# Designing a minibinder against an Alistipes DUF4465 protein

The target was a DUF4465 domain-containing protein from Alistipes, possibly just one domain of it.

Target sequence: MSLMGMGDYTYANAFCAKQYAVEADFDGMLFSTADQNLVFNAYYSSLYDGWGGIGLSRMPDRNAAAPSSKQQFSVWADGGANGTETYAVFYDSNSPTEMYPEYLSESGYPTIDLVEPRIVAHLYIANSTWVYNYFTGADSDSFQVKITGSLGGVEKGSITETLVAGKSKLSGWRKVDLSSLGAVDKLVFKAVCDYLADPTYFCVDEIGLLKPDAM

Starting minibinder sequence: MPEEVKLSPEQIEAIEKKLRKVFPIDPGDIELILRALEYVANGGAKEMRVQFGFGKVFIKREDKRVRVLIASRDKALKLSFRIEDGELLLEE

Predicted structure:
Amino acid sequence: MSLMGMGDYTYANAFCAKQYAVEADFDGMLFSTADQNLVFNAYYSSLYDGWGGIGLSRMPDRNAAAPSSKQQFSVWADGGANGTETYAVFYDSNSPTEMYPEYLSESGYPTIDLVEPRIVAHLYIANSTWVYNYFTGADSDSFQVKITGSLGGVEKGSITETLVAGKSKLSGWRKVDLSSLGAVDKLVFKAVCDYLADPTYFCVDEIGLLKPDAM
Amino acid sequence: MPEEVKLSPEQIEAIEKKLRKVFPIDPGDIELILRALEYVANGGAKEMRVQFGFGKVFIKREDKRVRVLIASRDKALKLSFRIEDGELLLEE
Repeated sequence: MSLMGMGDYTYANAFCAKQYAVEADFDGMLFSTADQNLVFNAYYSSLYDGWGGIGLSRMPDRNAAAPSSKQQFSVWADGGANGTETYAVFYDSNSPTEMYPEYLSESGYPTIDLVEPRIVAHLYIANSTWVYNYFTGADSDSFQVKITGSLGGVEKGSITETLVAGKSKLSGWRKVDLSSLGAVDKLVFKAVCDYLADPTYFCVDEIGLLKPDAM
Repeated sequence: MPEEVKLSPEQIEAIEKKLRKVFPIDPGDIELILRALEYVANGGAKEMRVQFGFGKVFIKREDKRVRVLIASRDKALKLSFRIEDGELLLEE
């Protein structure tokens, strides 16, 4: 679904990115929305048969099962947000590497660049099926996504969304208000969790941009 | 002529021993780590970050060295290698 003027918002659906045949290489700009307002970083490698950064999927899965890497492209929902079919899977390959800063990479964080500064009114976020099955409901279980906006290299602020807290695990899609960040030209997504080995995947869809001519 | 950088059988055995001592890792995961290590050592990528069922593996090349961080939920292991005369050598 392309961006549409829906009241005061335009929406971007995740869609298929240009793939690189280069193994194990990060490219900070691989695909954009149909209207070219949003640019997503993506990383693909045939060496380990997987993806990093931001990828597209149509594999909803709400089956309780043993956690498995085969669930990495699945969302714990009935489909994409708001009745869409395709959603984005975000993988923070850096997190939680703050304990090992020598292994951080700027290209390891899922990133959305905006072609022109815009107010991002909202997006929808959901658990990966892998994450949902991975956390068993222990009191210390925690998985959050911190969304940081910037404009011209200056941080505007952050919104933190909790996807897992003990027995509470997000099921389906949640609308996240980002309007308090004001106008941004970049969003950086970071997984927040306790262990380096935790699967740091989450799903995003239906990114709504405030129309630039709101007269 | 470009010289392929390889792990000797002795180095492979040493790596496998170190990994099995720390992690409950299966032979398939070890094999993929070894392939990724040689790939980075040969300049196929400057870095790789791979999620496994047991944990996460980070591999990066820094000039004539390749550094590896391997972590499960409760343990971490750092390995360092130097590239010398077409061979990838585990450092102590």

All structures and binding outcomes here were computed, not measured.

## The binder's second helix, sheet and loops

The first mutant, R35->Y + L69->V, weakened predicted binding relative to the starting design, which remained the baseline. It put an aromatic ring in place of a charge on the binder's helix 2 and shortened a hydrophobic side chain on strand 3. Neither design had a reliable pose, so contacts could not explain the loss.

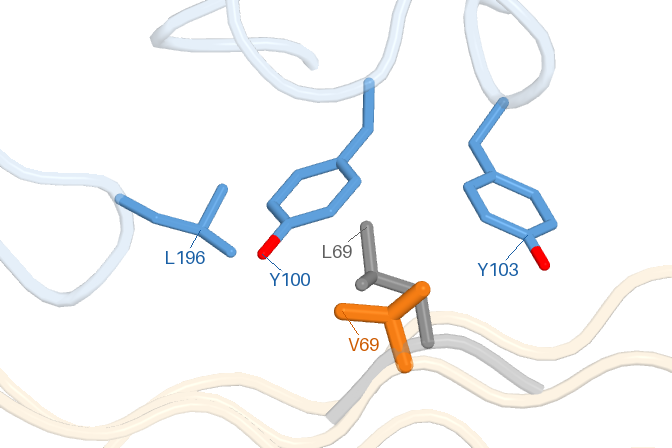
Binder mutation L69->V near target Y100, Y103 and L196, with the old side chain gray, the new one orange and target residues blue. Each close-up shows one of several predicted models, with close polar atoms joined by dashes; only those that persist from model to model count as bonds in the text.

L69->I + R73->M seemed to hurt predicted binding and was dropped. Isoleucine kept the size of the strand 3 leucine but moved its branch, while methionine removed a positive charge from the following loop. The pose remained uncertain.

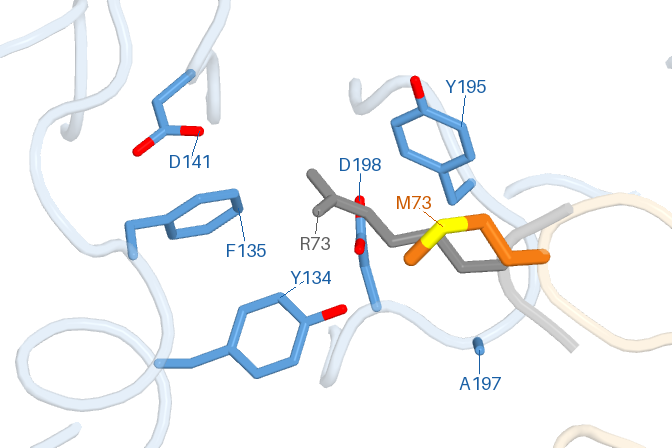
R73->M near target Y134, Y195 and D198.

E47->K + R73->G was computed to bind worse than the baseline. It reversed a charge on strand 1 and removed the loop's arginine side chain altogether. Without a dependable pose, neither change could be singled out.

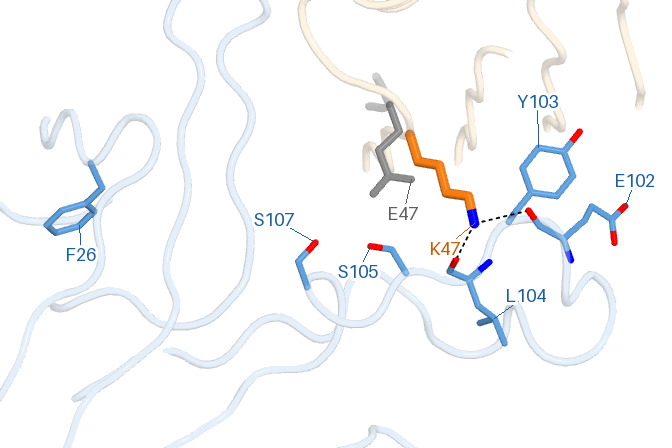
E47->K near target Y103, L104 and S105.

For K56->I + R73->W, predicted affinity was lower. Positive residues on strand 2 and in the loop both became hydrophobic, and the model still could not place the binder with confidence.

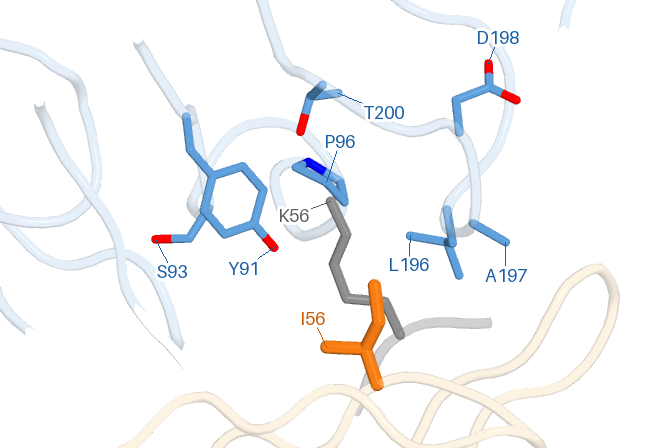
K56->I near target L196, A197 and T200.

E31->D + E47->D left predicted binding about where it was. Both mutations shortened an acidic side chain while keeping its charge. A pose did emerge, but binder D31, on helix 2, made no lasting contact, and D47 only grazed target S105. The starting design stayed the baseline.

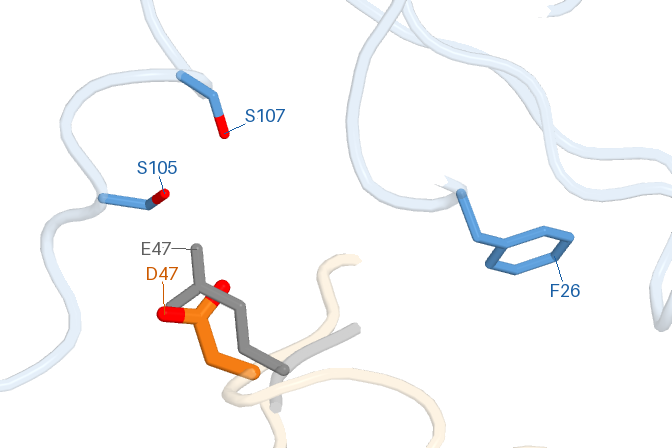
E47->D near target F26, S105 and S107.

## The loop at position 53 and the face of the sheet

G53->D + A76->E strengthened predicted binding and became the baseline. Where the starting design had no settled pose, the binder's new loop residue D53 rested against target S68 and hydrogen-bonded to both the side chain and backbone of S69. On strand 4, E76 packed against target Y100 and hydrogen-bonded to it. Carboxylates are good acceptors for hydroxyls and backbone amides, so either mutation, or both, could have helped anchor the binder.

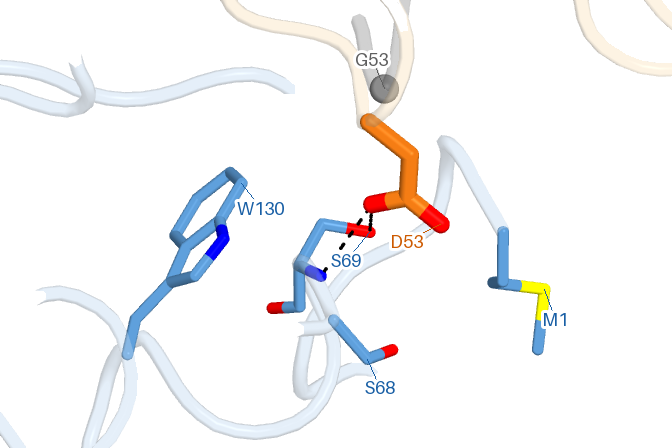
G53->D near target S68, S69 and W130.

R49->L + L69->Q seemed to hurt predicted binding badly, and the pose became unreliable. On strand 1, binder R49 had lain against target S93 and S105 and hydrogen-bonded to the backbone of Y103 and L104, which a leucine side chain cannot do. Binder L69 had nestled against target Y100, Y103 and L196, a hydrophobic patch probably less suited to glutamine. Either substitution could have caused the drop.

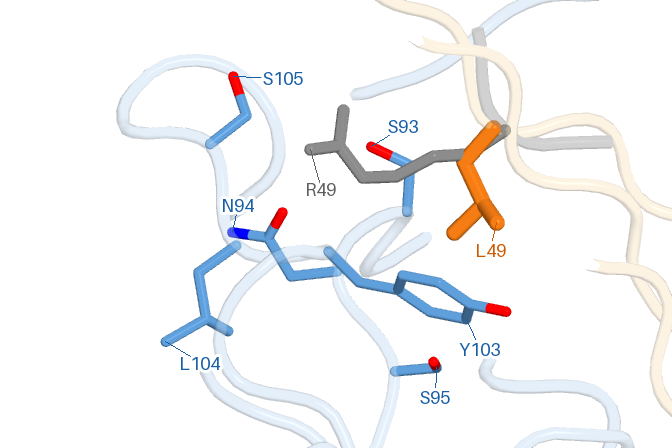
R49->L near target S93, Y103, L104 and S105.

## Helix 2, strand 2 and the loop after strand 3

L32->K was judged equivalent to the baseline in predicted binding and was not kept. The helix 2 leucine had packed against target Y48, whereas lysine only brushed Y48 and D49. That packing apparently mattered little, and the nearby acid offered no evident gain.

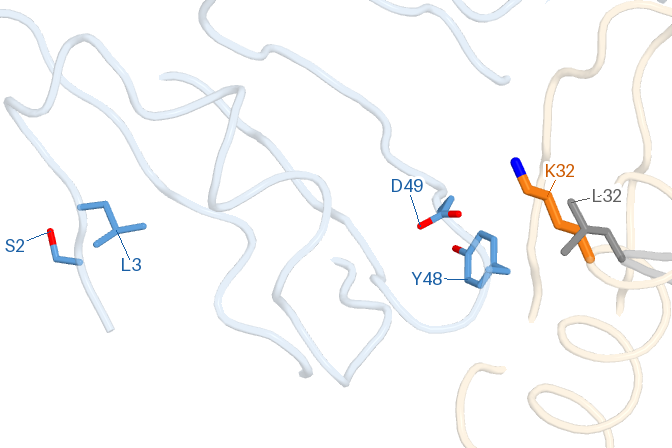
L32->K near target Y48 and D49.

With K60->F + S72->E, predicted affinity fell and the pose became uncertain. Binder K60, on strand 2, had hydrogen-bonded to the backbone of target E102, a bond that phenylalanine's ring cannot supply. The binder's loop residue S72 had only skimmed target A197, but glutamate there might have brought an unwelcome charge toward target D198. The two effects could not be separated.

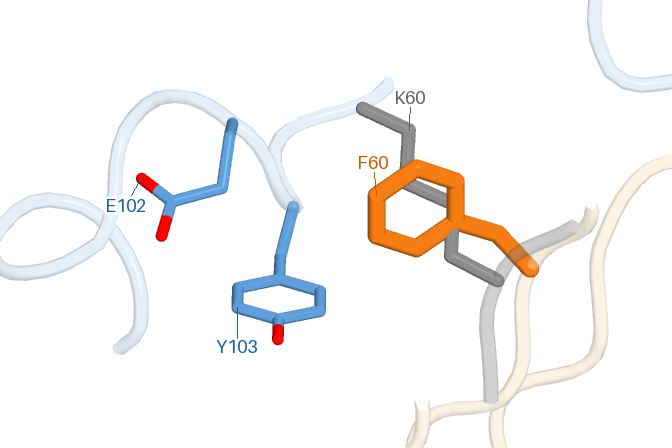
K60->F near target E102 and Y103.

The effect of R73->Q was to weaken predicted binding, leaving no trustworthy pose. Binder R73 had formed a salt bridge with target D198, hydrogen-bonded to Y134 and packed against Y134 and Y195. Glutamine can hydrogen-bond but is shorter and neutral. This single mutation suggested that arginine's reach and charge mattered, consistent with the earlier losses when it was replaced.

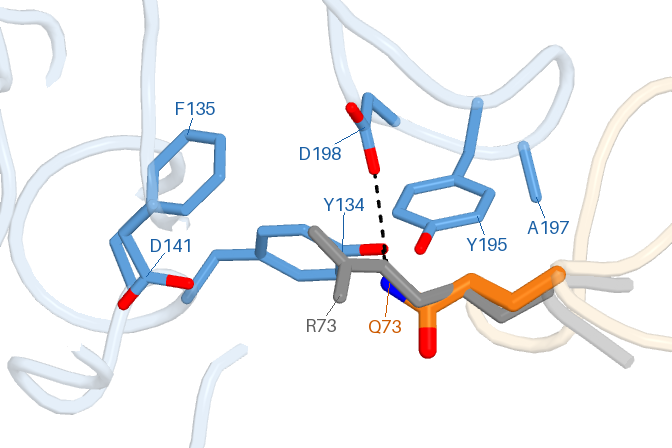
R73->Q near target Y134, Y195 and D198.

## The first hairpin and the neighboring helix

V50->M + K56->V strengthened predicted binding, and both mutations entered the baseline. Binder K56 had hydrogen-bonded to target T200 and the backbone of S95 and L196. Valine instead packed against target L196 and A197, a plausible fit for a small hydrophobic residue that favors strands. On strand 1, V50 had packed against target Y48, while M50 only grazed Y48 and Y91.

Binder R49 also shifted, giving up its bond to target Y103 and its packing against S105 to bond with T200 and the backbone of D92 and L196. It thus took over some of the lysine's partners, although the gain could not be assigned to one mutation.

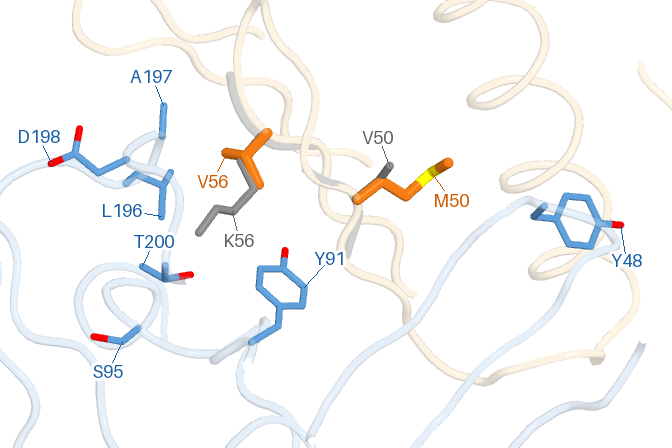
K56->V and V50->M near target Y48, Y91, L196 and A197.

D53->E + R73->S appeared to hurt predicted binding severely, and no reliable pose remained. Glutamate kept the charge of binder D53, but its extra length may have spoiled the hydrogen bonds to target S69. Serine lacked arginine's charge and reach toward target D198 and Y134. Since replacing R73 alone had already been costly, this mutant did not establish that glutamate was harmful.

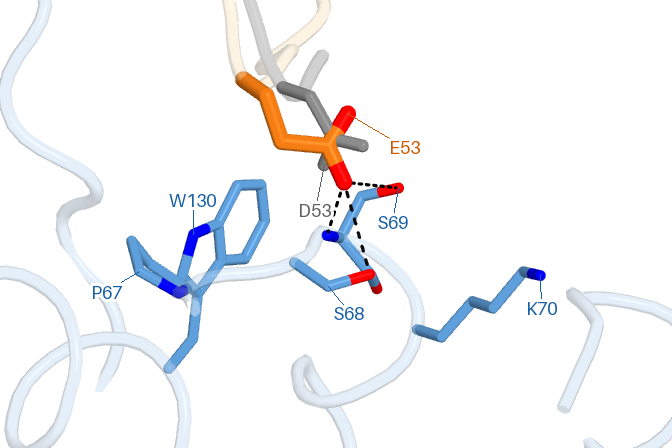
D53->E near target S68, S69 and W130.

Y39->W + R73->F was computed to bind far worse than the baseline, again without a dependable pose. Binder Y39, on helix 2, had packed against target L47 and Y48, where tryptophan may have been too bulky. Phenylalanine at binder position 73 could not keep the salt bridge to target D198, so the tryptophan's share of the loss was unclear.

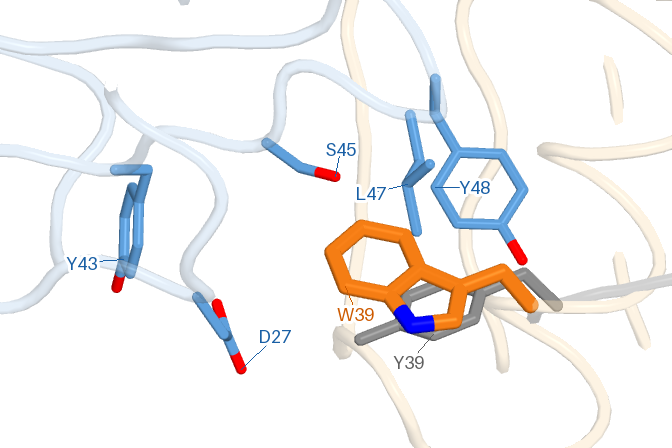
Y39->W near target L47 and Y48.

## Strands 1 and 2

Predicted affinity was lower for E47->A + F58->K, which was set aside. Binder E47 had packed against and hydrogen-bonded to target S105, while alanine made only glancing contact with Y103, L104 and S105. On strand 2, F58 had packed against target T97, Y103 and L196; lysine kept T97 and Y103 but lost L196. Binder Q51 also lost its packing against target Y91. The missing hydrogen bond and the reduced hydrophobic cover were both plausible causes.

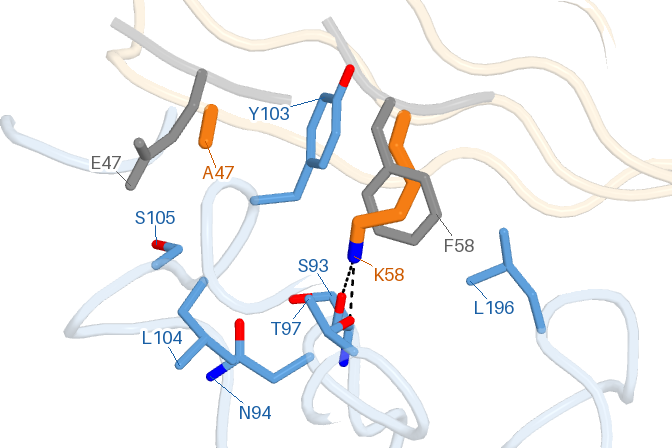
F58->K and E47->A near target T97, Y103, S105 and L196.

What M48->A did to predicted binding was strengthen it greatly, making this mutant the baseline. The strand 1 methionine had made no steady target contact, yet the smaller alanine packed against target Y48, as binder M50 now did too. Binder R49 traded its bonds to target D92, L196 and T200 for bonds to the backbone of S93 and Y103. Removing bulk probably let the strand settle closer to the target.

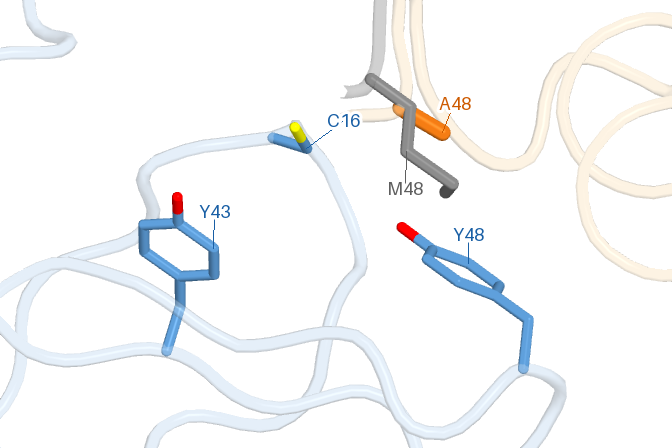
M48->A near target C16, Y43 and Y48.

## What this target wants from a binder

The best design carried M48->A + V50->M + G53->D + K56->V + A76->E. It had a confidently modelled interface and was predicted to bind far better than the starting design.

Final sequence: MPEEVKLSPEQIEAIEKKLRKVFPIDPGDIELILRALEYVANGGAKEARMQFDFGVVFIKREDKRVRVLIASRDKELKLSFRIEDGELLLEE

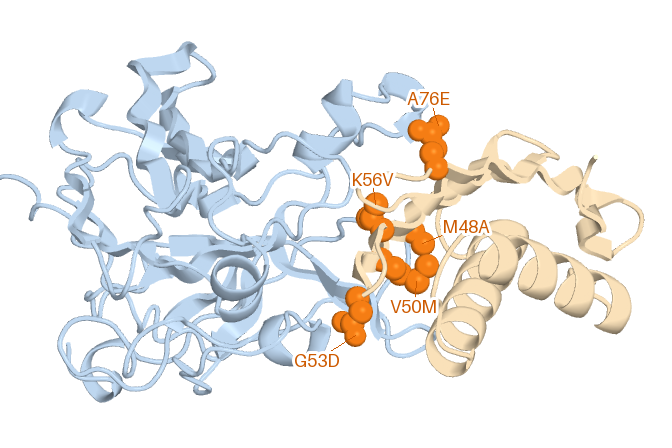
The final complex, with the target pale blue, the binder pale orange and side chains that differ from the start as orange spheres.

The predictions favored hydrophobic cover for target L196, supplied by binder V56, F58, L69 and A71, with L69 also reaching target Y100 and Y103. Around target L47 and Y48, they favored a small residue at binder position 48, accompanied by packing from L32, A36, Y39 and M50. Position 32 tolerated lysine.

Among polar contacts, the best-supported preference was arginine at binder position 73, facing target D198 and Y134. The favored design also used binder R49 to bond to the target backbone, and acidic side chains at 47, 53 and 76 to meet target S105, S69 and Y100, respectively. Binder Q51, never varied, hydrogen-bonded to target Y91 and the A197 backbone and packed against W130, P199 and Y201.

The predictions argued most directly against losing binder R73 or keeping a bulky methionine at 48. With less certainty, because the mutations came in pairs, they also discouraged polar replacements for binder F58 or L69 and hydrophobic replacements for R49 or K60.